# Mutating a nanobody against a Thalassospira ASCH domain-containing protein

Target, an ASCH domain-containing protein from Thalassospira: MTFPTKAISIRQPWCHHILFDGKDIENRDWQTTYRGPVLIHASASFDGYAADRRAFVAKHPESHLGGIVGMVEITDCVSSSTSEWFYGRFGFVLRNPIPLDFIPCKGALGFFTPVFNRSLLQVRSEAA

Starting nanobody, numbered sequentially along the chain: QVQLVESGGGLVQPGGSLRLSCAASGRNAGISHFFALAWFRQAPGQGLEAVATITVFFGITYYADSVKGRFTISRDNSKNTLYLQMNSLRAEDTAVYYCAAARSAYDGYLYWGQGTLVTVSS

A model of the two together, with the target as the first chain:
């Protein structure tokens, strides 16, 4: 399997919804012509209240914040969609989400090339 | 596009109970895809007060101190409806009650209903 070098940083819990709950849109106020695979970097910031963050971390004790959590393919960038997950000015249409083993690393705005030991990239084992 | 419509308001005596409903409809209006849903109220001559909030992912609830133990927020995803059960009502609960929804904590509540009047009076 070939892993992309490009990543996008997304706040939890939205990474979880992309990887496991069929969330097929990433909402942004900017557009892109990029099409292809991208690593999903979970932001160090959580999109929620303190109790929701604590509940998320408790359910996922390995802390899925501040690092690589998966990958997905961007297939389109739209300004309208019937997806229940679309509500932004633009939506990146997502396909083929793949959970990866967590790799802590710094995020950045927009698309970026994260710095970490790429030999650690591994599709996440379902059982553990 | 998202429409929130409150119902269930009316006149009730002190100590009574009332259940408010908020039906969501329109494009992309599935309440299970929001970050949070809430009830706000505004009494005559006063500012807007957050009464109760429920976050969608874990169902965690938050209440104003003035209503804790008396009001319960809940939702039914199959009916695309948010509820507020109001028990042990008091005169000071008299207000217009608004349903509101947020796509994210960052952007806050951008979708609002028109409100339903609750009057608590003998």
């Amino acid at each position: 399997m070939t892993f992309p070098t490009k990543a996008i940083s997304i706040r939890q819990p939205w990474c979880h919804h992309i990887l496991f709950d069929g969330k097929d849109i990433e909402n942004r106020d900017w557009q892109t012509t990029y099409r292809g695979p991208v690593l999903i970097h979970a932001s160090a910031s959580f999109d929620g209240y303190a109790a929701d963050r604590r509940a998320f971390v408790a359910k996922h004790p390995e802390s899925h914040l501040g690092g690589i959590v998966g990958m997905v393919e961007i297939t389109d960038c739209v300004s309208s969609s019937t997806s229940e997950w679309f509500y932004g000015r633009f939506g990146f249409v997502l396909r083929n989400p793949i959970p990866l083993d967590f790799i802590p690393c710094k995020g950045a705005l927009g698309f970026f090339t994260p710095v970490f030991n790429r030999s650690l990239l591994q599709v996440r084992s379902e059982a553990a | 596009q998202v429409q929130l419509v409150e119902s269930g308001g009316g006149l009730v005596q002190p100590g009574g109970s009332l259940r408010l409903s908020c039906a969501a409809s329109g494009r992309n209006a599935g309440i299970s895809h929001f970050f949070a849903l809430a009830w706000f109220r505004q009494a005559p001559g006063q500012g807007l007060e957050a009464v109760a909030t429920i976050t969608v992912f874990f169902g965690i609830t938050y209440y104003a101190d003035s209503v804790k133990g008396r009001f319960t927020i809940s939702r039914d995803n199959s009916k695309n409806t948010l509820y507020l059960q109001m028990n042990s009502l008091r005169a000071e609960d008299t207000a217009v009650y608004y349903c509101a929804a947020a796509r994210s904590a960052y952007d806050g509540y951008l979708y609002w209903g028109q409100g339903t009047l609750v009057t608590v009076s003998s």

All structures and binding outcomes described here were computed by a predictive model rather than measured.

## Trial 1: Phe58Val

The Phe58Val variant was predicted to bind less avidly than the starting nanobody, which remained the working design. Phe58, in the binder's CDR2, lay against Ala55 and Phe56 on a target helix. Valine still reached both and added target Asp52, while binder Tyr106 traded its backbone hydrogen bond to target Asp47 for simple packing. A small, branched side chain probably covered this helix less well than an aromatic ring.

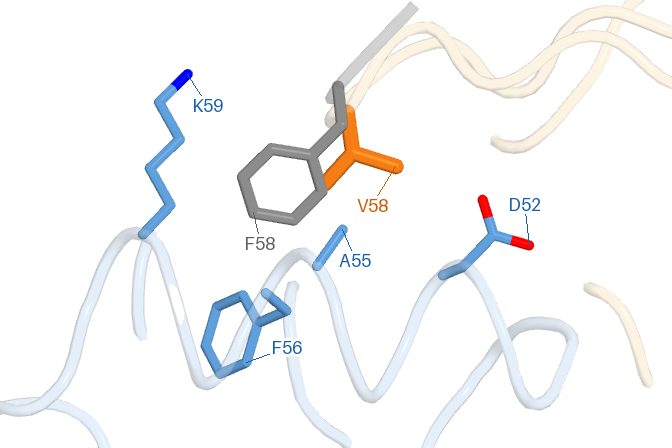
Phe58Val, with the old side chain in gray, the new one in orange, and target Asp52, Ala55, Phe56 and Lys59 in blue. Here and below, any dashes link polar atoms that lie close in one sampled model; the description keeps to bonds found in a majority of the models.

## Trial 2: Arg27Lys/Asn28Asp

Arg27Lys/Asn28Asp greatly weakened predicted binding and was dropped. In CDR1, Arg27 had only grazed target Ser81, whereas lysine hydrogen-bonded to that residue's backbone and touched Thr82. Asn28 had bonded to the backbone of target Ser83, but aspartate merely skimmed the loop. Despite some new contacts elsewhere, binder Ala29 and Gly30 lost their backbone hydrogen bonds to target Glu84.

Aspartate lacks asparagine's side-chain donor and may have been repelled by Glu84, although the paired change left the blame unresolved.

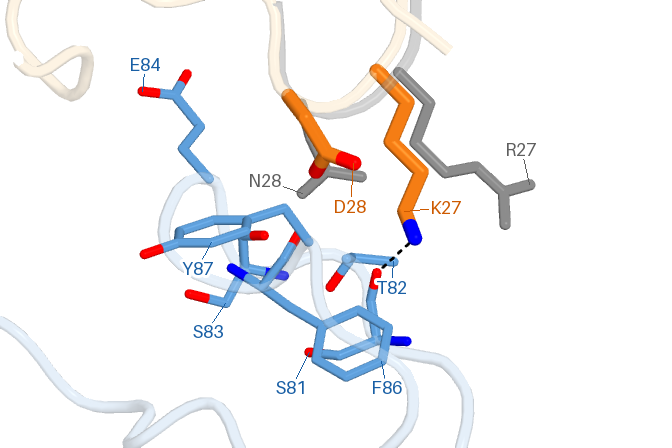
Arg27Lys/Asn28Asp beside target Ser81, Thr82, Ser83, Glu84, Phe86 and Tyr87.

## Trial 3: Ala29Leu

Predicted affinity for the Ala29Leu variant went down, so alanine stayed. The backbone of this CDR1 residue had hydrogen-bonded to target Glu84. Leucine lost that bond and hardly met the glutamate, and the bonding of binder Tyr106 shifted from target Asp47 to Phe46. The larger side chain apparently disturbed the main chain's approach without finding a surface of its own to cover.

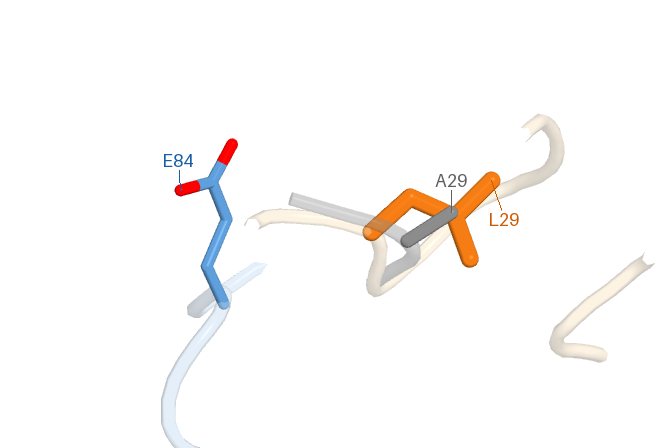
Ala29Leu next to target Glu84.

## Trial 4: Arg103Asp

With Arg103Asp in the binder, the complex was expected to be far less stable, and the mutation was discarded. Arg103 in CDR3 had rested against target Tyr87, the kind of aromatic partner that suits arginine's flat, positive end. The aspartate variant could not be placed reliably on the target, so there were no new contacts to interpret. Shortening the side chain and reversing its charge could both have contributed.

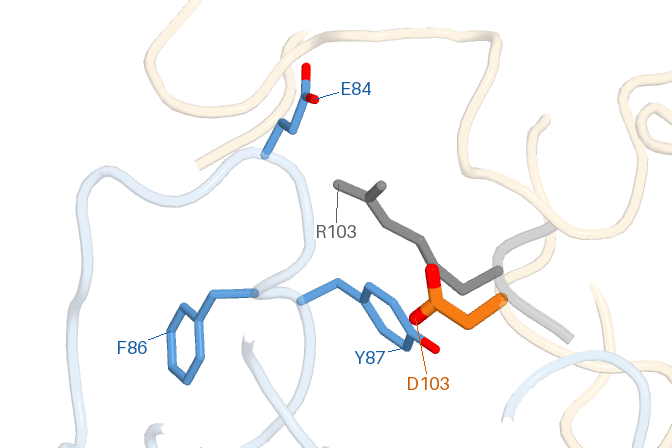
Arg103Asp with target Glu84, Phe86 and Tyr87.

## Trial 5: Gly30Asp

In our computational screen, Gly30Asp was predicted to weaken binding, and it was not kept. Gly30 in CDR1 had offered a backbone hydrogen bond to target Glu84. Aspartate instead put a negative charge close to that carboxylate, and neighbouring Ala29 lost its bond to Glu84 too. Repulsion was the simplest explanation, though the loop may also have needed glycine's flexibility.

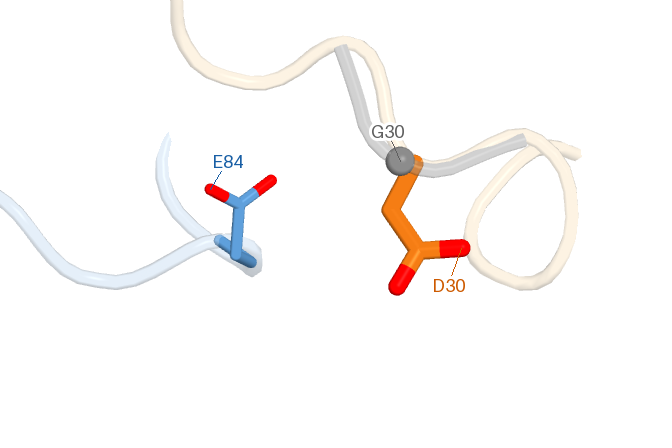
Gly30Asp next to target Glu84.

## Trial 6: Asn28Lys

The Asn28Lys variant was expected to bind less avidly than the working design, so asparagine stayed. Lysine exchanged the hydrogen bond to the backbone of target Ser83 for bonds to the backbones of Ser81 and Phe86, and it also leaned on Phe86. Binder Ala29, however, lost its hold on target Glu84. The long side chain may have found its partners at the expense of the rest of CDR1.

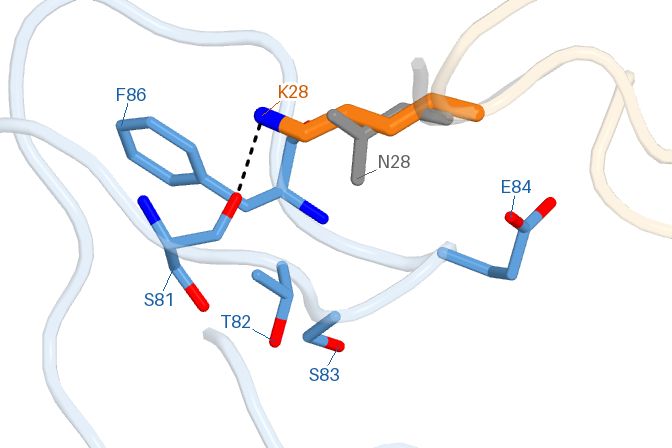
Asn28Lys beside target Ser81, Thr82, Ser83, Glu84 and Phe86.

## Trial 7: Phe57Met

Phe57Met improved predicted binding and entered the working design. Phe57 in CDR2 had sat against target His17 and Phe56. Methionine kept both contacts and also reached target Pro13. A flexible hydrophobic chain can follow an uneven surface more closely than a rigid ring, which plausibly helped at this spot between target helices.

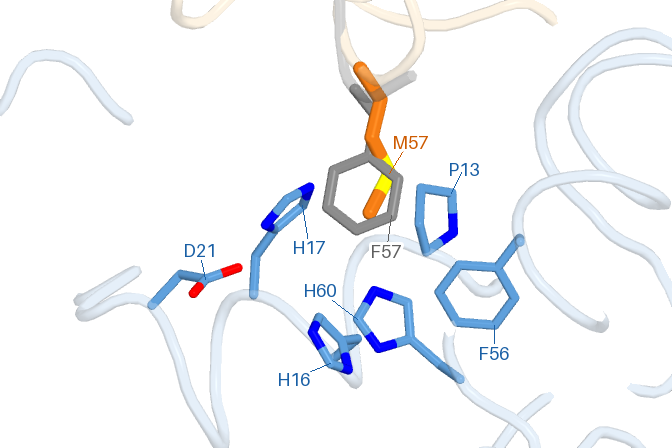
Phe57Met among target Pro13, His16, His17, Asp21, Phe56 and His60.

## Trial 8: Thr55Asn/Phe58Ile

Predicted affinity for Thr55Asn/Phe58Ile fell sharply relative to the Met57 working design, and the pair was dropped. Thr55 in CDR2 had nestled against target Tyr49 and Asp52 while hydrogen-bonding to the latter. Asparagine kept the bond but lost the packing. Ile58 retained target Ala55 and Phe56 but exchanged Lys59 for Asp52.

Nearby, binder Met57 moved from target Pro13 and Phe56 to Trp14 and Trp85, and binder Phe35 left target Tyr49. This suggested a broad resettling of the interface, which could not be assigned to either mutation alone.

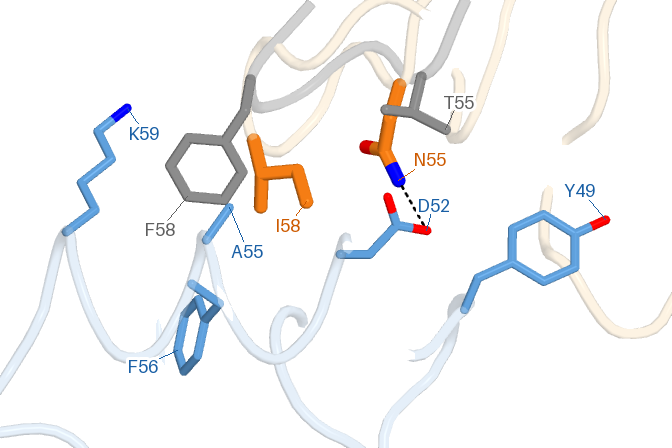
Thr55Asn/Phe58Ile with target Tyr49, Asp52, Ala55, Phe56 and Lys59.

## Trial 9: Phe35Leu/Tyr106His

Once the binder acquired Phe35Leu/Tyr106His, the modelled complex was much less stable, so neither was kept. Phe35 in CDR1 had spanned target Trp14, Gly48 and Tyr49, whereas leucine reached Trp14 and Asp47. In CDR3, histidine preserved Tyr106's contact with target Arg11 but not its backbone hydrogen bond to Asp47. Both mutations thus removed contacts with the target loop from Asp47 to Tyr49, a likely reason for the decline, though their separate costs remained unknown.

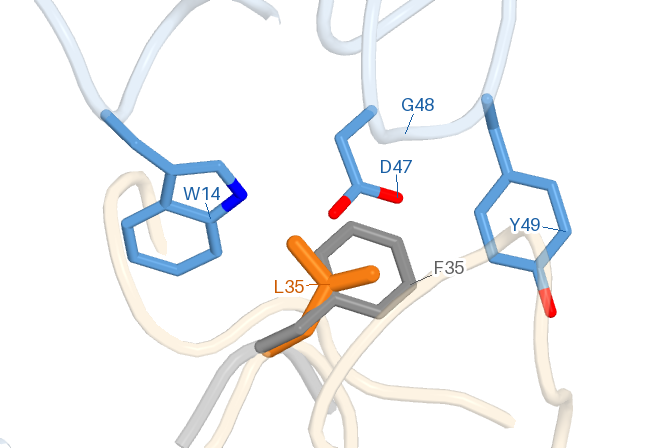
Phe35Leu with target Trp14, Asp47, Gly48 and Tyr49.

## Trial 10: Asn28Ser/Ala105Lys

Asn28Ser/Ala105Lys was predicted in our screen to strengthen binding, and both mutations joined Met57 in the working design. Alongside Met57, Asn28 had been bonding to the backbones of target Ser81 and Phe86. Serine bonded to those of Ser83 and Phe86 and tucked against Glu84.

In CDR3, Lys105 kept alanine's backbone hydrogen bond to target Asp47, while its packing moved from Asp47 and Gly48 to Gly48 and Tyr49. Binder Tyr106 now bonded to the backbone of target Phe46 and simply rested on Asp47. A compact hydroxyl may have suited one loop, and a long, positive side chain the other, but neither mutation was tested alone.

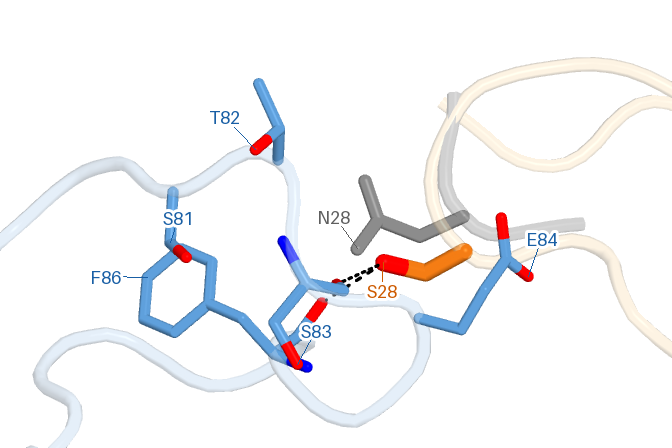
Asn28Ser beside target Ser81, Thr82, Ser83, Glu84 and Phe86.

## Trial 11: His33Tyr

The His33Tyr variant was predicted to bind more avidly and became the working design. Both the old and new CDR1 side chains lay against target Glu84 and Trp85, so the contacts did not explain the gain. Possibly a larger, six-membered ring covered the same surface better than imidazole.

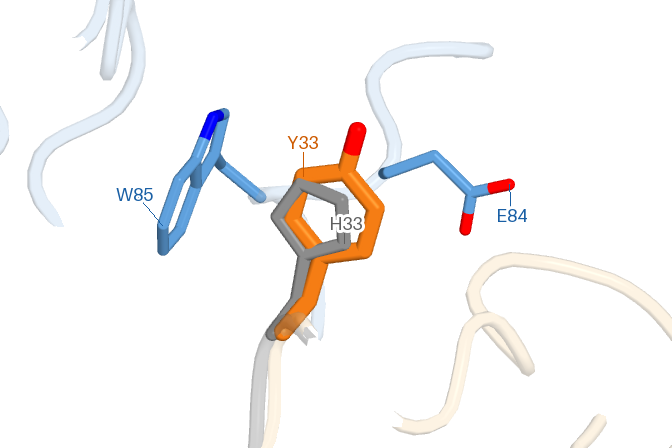
His33Tyr with target Glu84 and Trp85.

## Trial 12: Phe58Tyr/Tyr109Ile

Phe58Tyr/Tyr109Ile had essentially no effect on predicted binding, and the working design stayed as it was. Tyr58 kept the ring against target Ala55 and Phe56, lost Lys59 and added a hydrogen bond to His60. Tyr109 in CDR3 had only brushed target Tyr49, and isoleucine found no consistent partner.

Elsewhere, binder Arg103 and Leu110 gained contacts with target Glu84 and Tyr87, respectively, while Ser28 lost its bond to target Phe86. Both mutations may have been tolerated, or their effects may have cancelled.

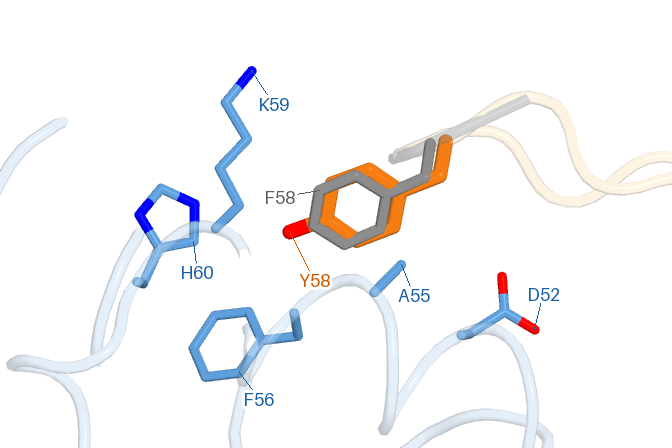
Phe58Tyr with target Asp52, Ala55, Phe56, Lys59 and His60.

## Trial 13: Ser28Gly/Tyr62Leu

Predicted affinity went down with Ser28Gly/Tyr62Leu, and the pair was set aside. Glycine gave up serine's hydrogen bonds to the backbones of target Ser83 and Phe86, leaving only a glancing contact with Glu84. In CDR2, leucine kept Tyr62's packing against target Tyr49 but could not replace its hydrogen bond to Asp52. Binder Ala29 also lost its bond to target Glu84, and Lys105 left target Tyr49. Each mutation removed a bonding hydroxyl, so either or both could have been responsible.

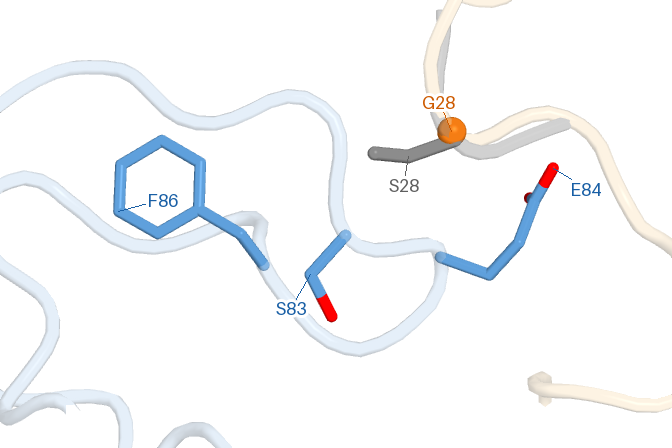
Ser28Gly beside target Ser83, Glu84 and Phe86.

## Trial 14: Tyr33Phe

With Tyr33Phe, the complex was expected to be about as stable as before, and tyrosine was retained. Phenylalanine covered target Glu84 and Trp85 just as tyrosine had. Because this mutation removed only the hydroxyl, it suggested that the earlier gain over histidine came from the ring itself.

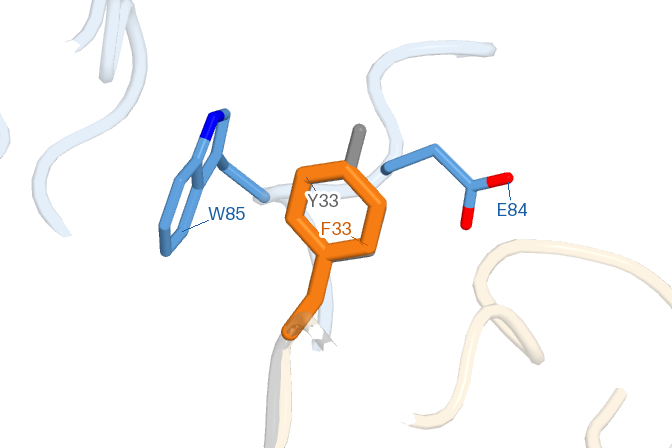
Tyr33Phe with target Glu84 and Trp85.

## Trial 15: Arg103Met

Our screen predicted that Arg103Met would weaken binding severely, so arginine stayed. Methionine still lay against target Tyr87, and binder Ser104 and Asp107 gained hydrogen bonds to target Asp47 and Tyr87, respectively. In CDR1, however, Ser28 lost its bond to target Phe86, and Ala29 and Gly30 lost theirs to Glu84.

Touching Tyr87 was evidently not enough. Since neutral and acidic replacements both fared badly, arginine's positive charge probably mattered, perhaps by favouring the tyrosine ring and offsetting nearby Glu84.

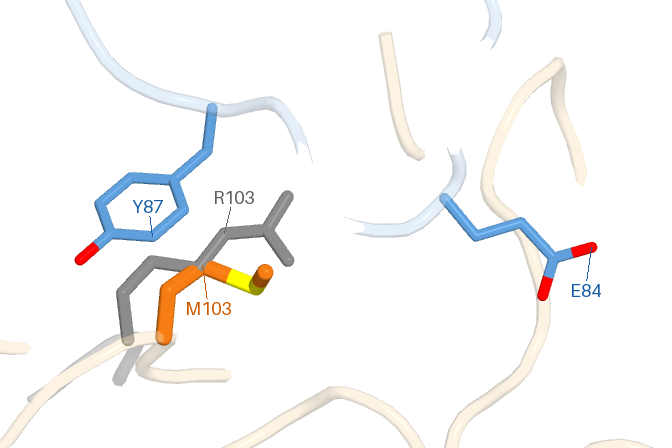
Arg103Met with target Glu84 and Tyr87.

## Trial 16: Thr55Glu

Thr55Glu greatly weakened predicted binding and was rejected. Threonine had fitted against target Tyr49 and hydrogen-bonded to Asp52, but the glutamate variant gave no trustworthy binding geometry to compare. A longer, negative side chain beside Asp52 would plausibly have caused both crowding and repulsion.

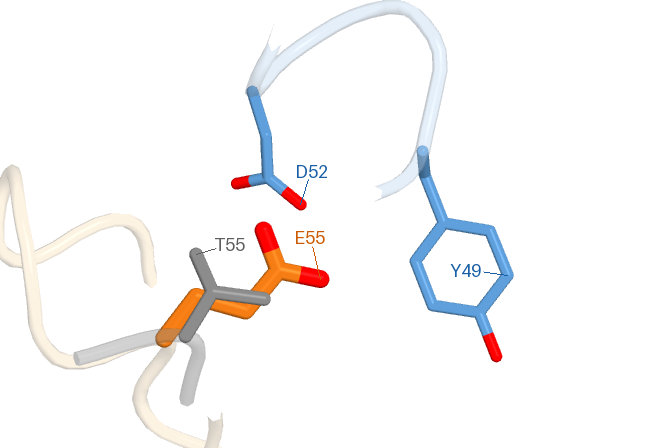
Thr55Glu with target Tyr49 and Asp52.

## The final design and what this target wants

The best design overall came from trial 11 and carried Asn28Ser/His33Tyr/Phe57Met/Ala105Lys. It was predicted to bind far better than the starting nanobody, with a confidently modelled interface.

Final sequence: QVQLVESGGGLVQPGGSLRLSCAASGRSAGISYFFALAWFRQAPGQGLEAVATITVMFGITYYADSVKGRFTISRDNSKNTLYLQMNSLRAEDTAVYYCAAARSKYDGYLYWGQGTLVTVSS

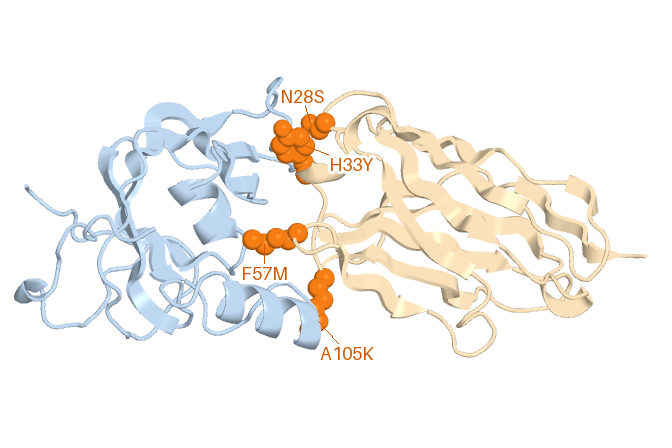
The whole final complex, with the target in pale blue, the binder in pale orange and the Asn28Ser/His33Tyr/Phe57Met/Ala105Lys side chains as orange spheres.

Along the target loop from Ser81 to Tyr87, the predictions favored small binder residues, with Ser28 bonding to the target backbone and Ala29 and Gly30 presenting their own backbones to Glu84. They also favored tyrosine or phenylalanine at binder position 33 and, strongly, arginine at 103.

On the target helices, they favored flexible, hydrophobic Met57 and an aromatic ring at 58. The hydroxyl-bearing Thr55 and Tyr62 bonded to target Asp52, and Ile60, never varied, covered target Ala51 and Asp52. The target loop from Phe46 to Tyr49 was best served by aromatic Phe35 and Tyr106 together with Lys105, although the evidence for these, and for Ser28 and Tyr62, came only from paired mutations.

The predictions argued against acidic side chains near target Glu84 or Asp52, bulky residues at binder positions 28 and 29, and branched aliphatic replacements for Phe58. New contacts were no guarantee of improvement: every variant that lost a CDR1 backbone bond to Glu84 was predicted to bind worse, whatever it gained elsewhere.